Engineer: The target is a cyclase from Lysobacter sp., possibly just one domain of it.

Its sequence is: MHNEYIQVRYRVRDYARWRAVFDDDTVHQRKADVFVRHVLHDEKDPNQITLIAQIKNRAGPVSLSRRKNLDELIEKAGVLRDTVRYRWLGER

The starting minibinder, 66 residues long, is: MTIPEYAEKLLEKKPELKEFLEKQAGDKDKDFAFAVVKKELSKYVPPEILDRVTTYLLIYIFFTTN

Predicted structure:
Amino acid sequence: MHNEYIQVRYRVRDYARWRAVFDDDTVHQRKADVFVRHVLHDEKDPNQITLIAQIKNRAGPVSLSRRKNLDELIEKAGVLRDTVRYRWLGER
Amino acid sequence: MTIPEYAEKLLEKKPELKEFLEKQAGDKDKDFAFAVVKKELSKYVPPEILDRVTTYLLIYIFFTTN
């Protein structure tokens, strides 16, 4: 059985603002069986974020993507909307 | 009306947009998908919410088709 992951990448206007929103959302992610294992930023640009999250299945990230407050969370966190990228990842 | 509600109602009213979005998710370099989709949506979506609707629909389609 292979572990499943999702990679999420985007730029943010302000790291500290984003981090506060991200930290407050952690409980909701865990309830959806989405476990962020790595919070990374580009070595030379702390506002370019990469997240690697382990998932039990795709239903969790799908349910999070359908949240009525998703757009408000993106706005509150200061995410640059044209930079958002998703990728399913596997582990050998 | 929230952005998710607006965006989903737009897809209900214009189901041809769903096919368009699916093609962008599958056929194009990811770096250009936002601009291409935004341009098409600008025909229907007021400019003050256009970026928000564009982002939501691209997220929506990614998690629908994958």

Where does it sit?

Analyst: Against a patch of helices and strands that mixes hydrophobic and charged side chains. All structures and effects on binding here are computed predictions, not measurements. Each mutant is compared with the template, meaning the best design so far.

Engineer: Binder Thr64, in helix 4, hydrogen-bonds to target Arg66. How does Thr64Tyr affect the favorability of binding?

Analyst: It is predicted to go down. Tyrosine only grazes Arg66, and binder Tyr60 loses its backbone hydrogen bond to that residue. The ring probably cannot reproduce threonine's short polar contact.

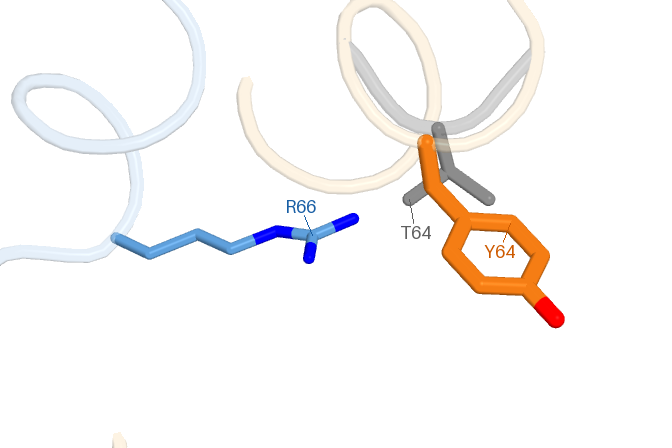
Thr64Tyr beside target Arg66, with the old side chain gray, the new one orange and target residues blue. Each close-up shows one of several predicted models, with close polar atoms joined by dashes; the text counts only contacts that most of the models share.

Engineer: Phe63, in helix 4, nestles among target Ile6, Pro61, Val62, Ser65, Tyr86 and Trp88. Tell me if Phe63Tyr compromises binding.

Analyst: Yes, severely, in the prediction. No reliable pose emerges. This largely hydrophobic pocket may have no room or partner for a hydroxyl.

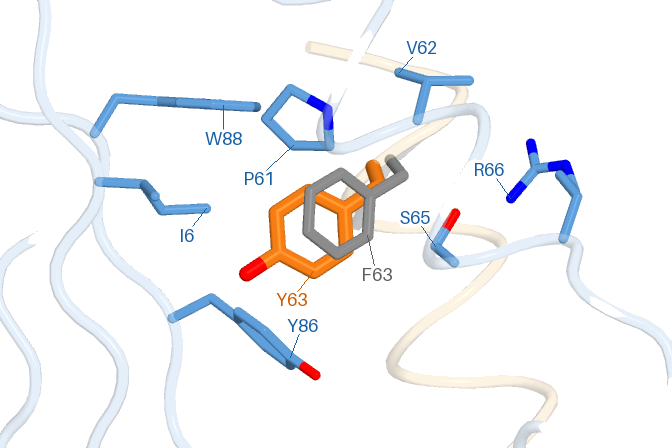
Phe63Tyr laid onto the earlier pose, among target Ile6, Pro61, Tyr86 and Trp88.

Engineer: Loop residue Asp31 forms a salt bridge with target Arg85, while Tyr60 in helix 4 contacts target Arg66. Would Asp31Glu+Tyr60Lys be expected to raise or lower binding?

Analyst: Lower it, most likely by a lot. The binder cannot be placed with confidence, and this pair alone cannot show which mutation is responsible.

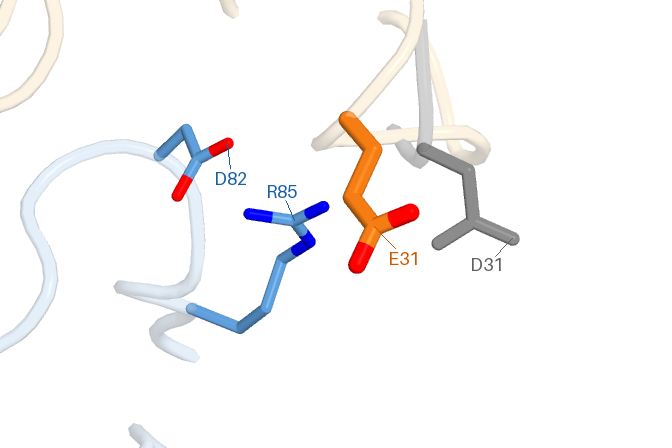
Asp31Glu laid onto the earlier pose, near target Asp82 and Arg85.

Engineer: Phe34, in helix 3, rests against target Arg81 and Asp82. Is Asp31Glu+Phe34Asn, which also alters the bridging aspartate, a help, a hindrance or neither?

Analyst: A predicted hindrance. Glu31 touches target Arg85 without the salt bridge, and Asn34 hardly reaches Asp82. Either loss could matter.

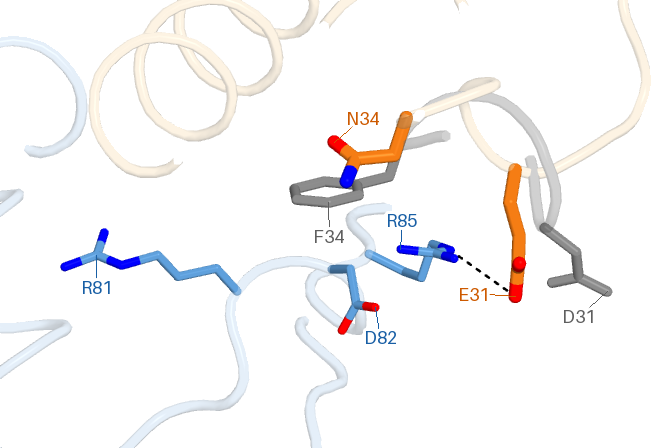
Asp31Glu+Phe34Asn with target Arg81, Asp82 and Arg85.

Engineer: What happens to the favorability of binding when Phe34Arg alone replaces that ring?

Analyst: It goes up in the model, so this mutant becomes the template. Arg34 lies against target Asp82, while binder Glu5 and Lys30 gain contacts with target Lys68 and Arg85, respectively. A positive charge may suit the nearby aspartate, though no salt bridge appears.

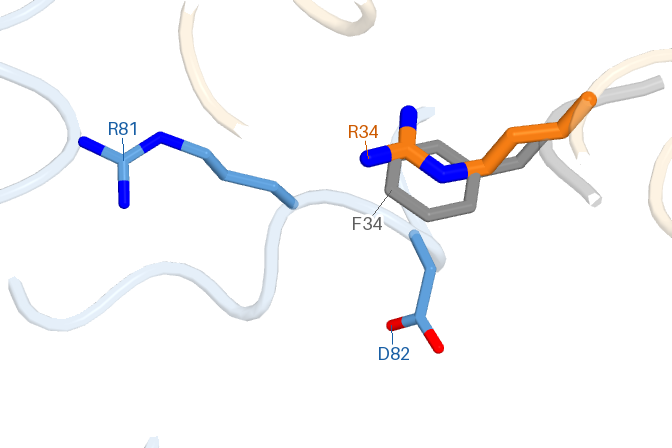
Phe34Arg beside target Arg81 and Asp82.

Engineer: Tyr60 still leans on target Arg66. Does Tyr60Lys by itself compromise binding?

Analyst: Yes, predicted binding suffers greatly. Lys60 finds no lasting partner, and binder Glu5, Tyr56 and Thr64 lose contacts with target Lys68, Leu70 and Arg66, respectively. In this pose the ring probably braces helix 4 against Arg66, which could repel lysine.

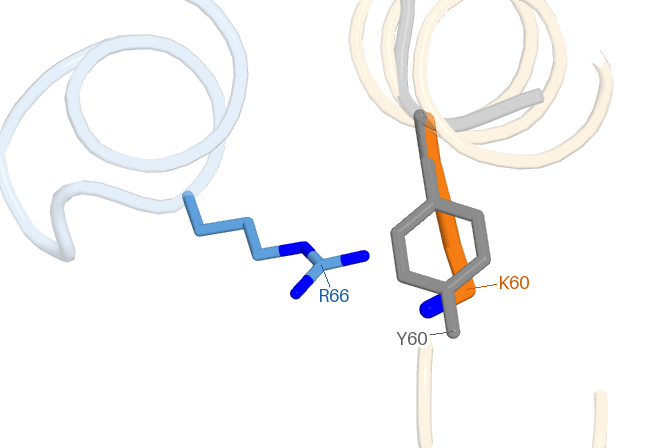
Tyr60Lys beside target Arg66.

Engineer: Tyr56, in helix 4, touches target Leu70. Should Tyr56Phe raise or lower binding relative to the template?

Analyst: It is expected to lower it. Phenylalanine keeps the Leu70 contact, although binder Glu5 parts from target Lys68. The local contacts don't explain why the hydroxyl matters.

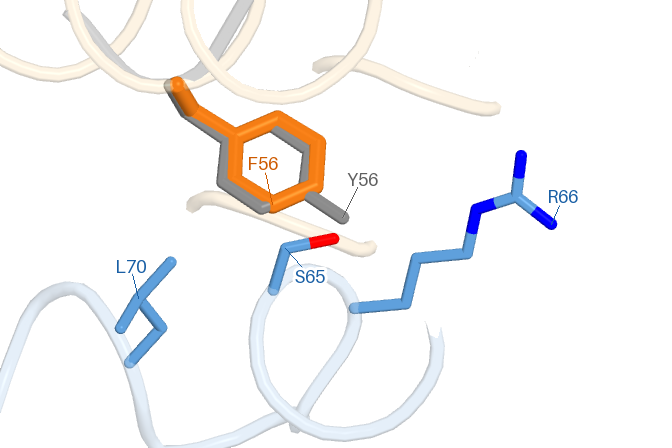
Tyr56Phe with target Ser65, Arg66 and Leu70.

Engineer: What is your verdict on Tyr56Arg, at that same contact with target Leu70?

Analyst: A large hindrance, as computed, with no dependable pose. Arginine may be a poor neighbor for leucine and target Arg66. Since phenylalanine also falls short, both ring and hydroxyl seem useful.

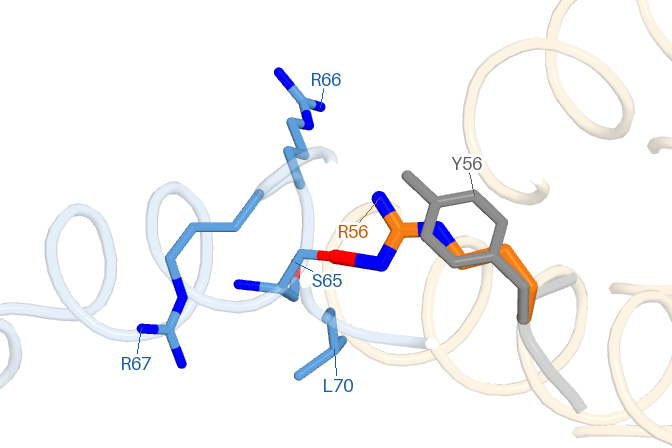
Tyr56Arg with target Ser65, Arg66, Arg67 and Leu70.

Engineer: Arg52, in helix 4, forms a salt bridge with target Asp71 but lies against the like-charged target Arg81. How does Arg52Tyr affect favorability?

Analyst: It drops sharply in the prediction, leaving the pose uncertain. Losing the bridge plausibly costs more than relieving the repulsion gains.

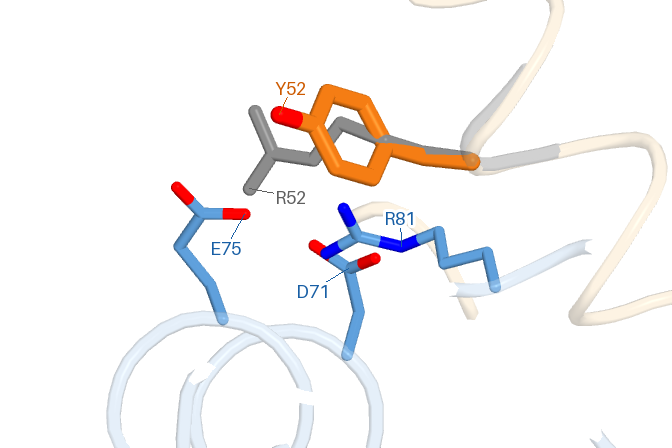
Arg52Tyr laid onto the earlier pose, near target Asp71, Glu75 and Arg81.

Engineer: With Arg34 in the template, Asp31 still pairs with target Arg85, and Tyr60 meets target Arg66. Does Asp31Glu+Tyr60Lys compromise binding here?

Analyst: Yes, modelled binding is far weaker, with no trustworthy placement. Tyr60Lys alone is very damaging on this template, so it may be explanation enough.

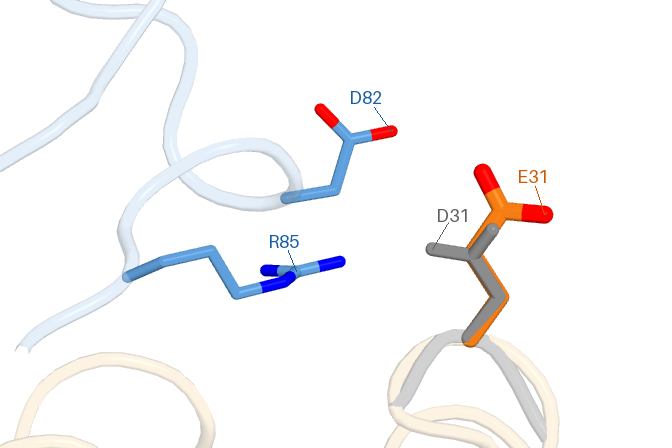
Asp31Glu overlaid on the earlier pose, beside target Asp82 and Arg85.

Engineer: Phe62, in helix 4, lies across target Tyr86, Arg87 and Trp88, while Tyr56 touches target Leu70. Would Tyr56Phe+Phe62Tyr raise or lower binding?

Analyst: Lower it considerably, the prediction says. Phe56 leaves Leu70 and just brushes target Ser65. Tyr62 touches Tyr86 and hydrogen-bonds to its backbone, but gives up Arg87 and Trp88. The new bond apparently cannot repay the lost packing.

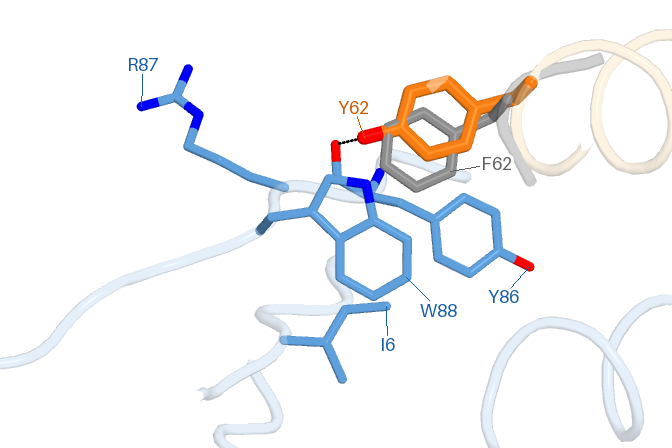
Phe62Tyr with target Ile6, Tyr86, Arg87 and Trp88.

Engineer: Loop residue Ala33 has no consistent contact with the target. Is Ala33Asp a help, a hindrance or neither?

Analyst: A predicted help, and it joins the template. Asp33 forms a salt bridge with target Arg85, and the pose shifts. Helix 1 trades its contacts with target Lys68 and Asp71 for Arg66, using binder Pro4 and Glu8. The backbone of binder Lys28 also hydrogen-bonds to target Arg87. The added carboxylate probably anchors the loop to this positively charged strand.

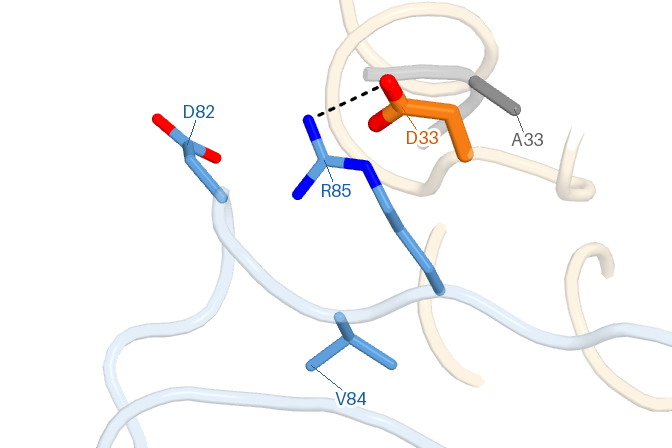
Ala33Asp near target Asp82, Val84 and Arg85, with the old binder laid onto the new pose.

Engineer: Now Glu8, in helix 1, has a salt bridge to target Arg66, while Asp31 touches target Arg85 and bridges to Arg87. How does Glu8Asp+Asp31Glu affect favorability?

Analyst: It is essentially unaffected in the model, so the template stays. Asp8 keeps its bridge. Glu31 switches its bridge to target Arg9 and hydrogen-bonds to target Gln7. Helix 4 gains some packing, but binder Lys28 loses its bond, so gains and losses may cancel.

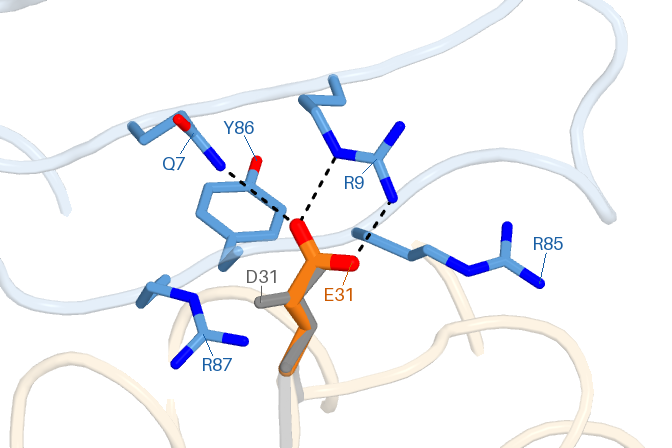
Asp31Glu with target Gln7, Arg9, Arg85 and Arg87.

Engineer: Loop residue Phe32 rests on target Tyr86, their backbones hydrogen-bonded, and the binder's terminal Asn66 skims target Arg58. Tell me if Phe32Ile+Asn66Trp compromises binding.

Analyst: Yes, the computed loss is large. Ile32 keeps the backbone bond but loses the packing, while Trp66 meets target Trp88 and bonds to Arg58 through its backbone. Binder Lys28 and Thr55 lose hydrogen bonds to target Arg87 and Asp71. Removing the Phe32 ring may be the cause, but neither mutation is isolated.

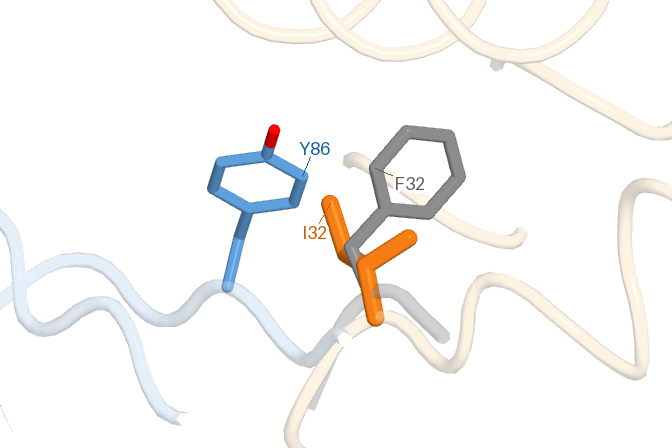
Phe32Ile beside target Tyr86.

Engineer: Arg34 now hydrogen-bonds to the backbones of target Arg81 and Val84, close to Arg81's positive charge. Tyr60 only grazes target Val62. Would Arg34Asn+Tyr60Lys be expected to raise or lower binding?

Analyst: Raise it, most likely, and both mutations enter the template. Asn34 keeps those bonds and touches target Asp82, while Lys60 still just grazes Val62. Binder Leu58 and Phe63 gain packing on target Val84 and Tyr86, though binder Ala35 and Thr55 lose contacts. Relief of charge repulsion may contribute, but the credit cannot be divided. Both residues appear in poorer mutants before the pose shift, which plausibly gives asparagine its partners and makes Tyr60 dispensable.

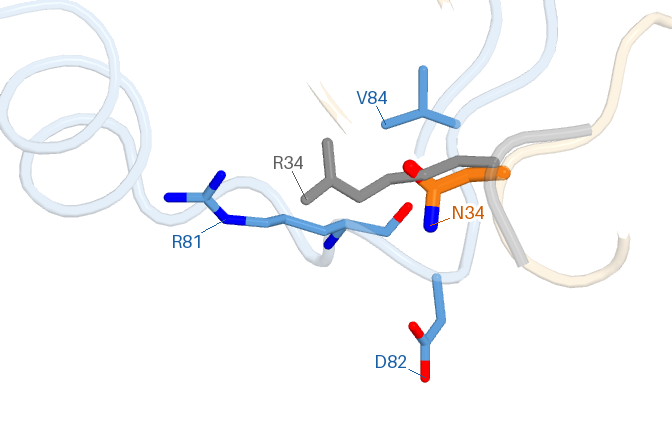
Arg34Asn with target Arg81, Asp82 and Val84.

Engineer: In helix 4, Leu58 sits against target Val84 and Tyr86, and Lys60 brushes target Val62. What is your verdict on Leu58Ile+Lys60Arg?

Analyst: Neither help nor hindrance, as predicted, so the template is kept. Ile58 retains only Tyr86, Arg60 remains marginal, and binder Phe63 loses its Tyr86 contact. These contacts seem to have some slack.

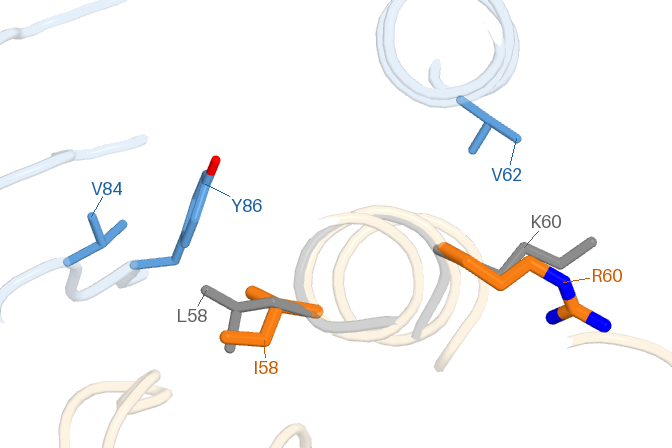
Leu58Ile+Lys60Arg with target Val62, Val84 and Tyr86.

Engineer: Which design comes out best overall?

Analyst: The one carrying Ala33Asp+Phe34Asn+Tyr60Lys. It is predicted to bind far better than the start, with a confidently modelled interface.

Its sequence is: MTIPEYAEKLLEKKPELKEFLEKQAGDKDKDFDNAVVKKELSKYVPPEILDRVTTYLLIKIFFTTN

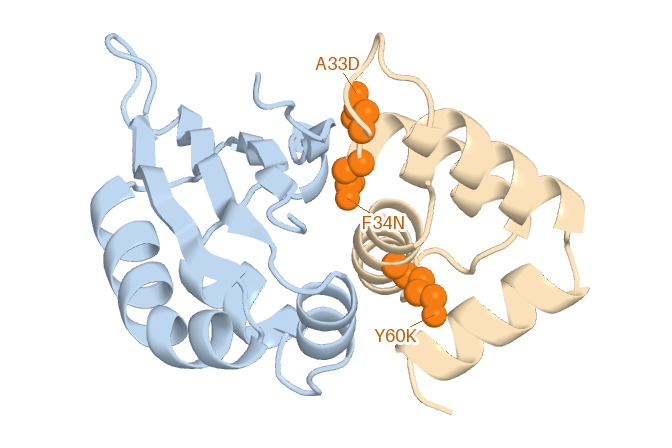
The final complex, with the target pale blue, the binder pale orange and side chains that differ from the start as orange spheres.

Engineer: So what does this target want from a binder?

Analyst: The predictions favor an acidic loop along the target's arginine-bearing strand, with binder Asp31 and Asp33 meeting target Arg85, and Asp31 also reaching Arg87. Binder Phe32 and Asn34 pair their backbones with target Tyr86 and Val84. A ring at 32 and, in this pose, a neutral polar residue at 34 appear suitable.

On helix 4, they favor Phe62 and Phe63 against the hydrophobic surface of target Ile6, Tyr86 and Trp88, along with tyrosine at 56 and arginine at 52, near target Asp71. Binder positions 8, 31 and 58 tolerate conservative changes in paired mutants after the pose shift.

They argue against tyrosine at binder positions 52, 63 or 64, phenylalanine or arginine at 56, and lysine at 60 while that position leans on target Arg66. Those warnings all come from the earlier pose, and position 60 suggests that a preference can change when the binder moves.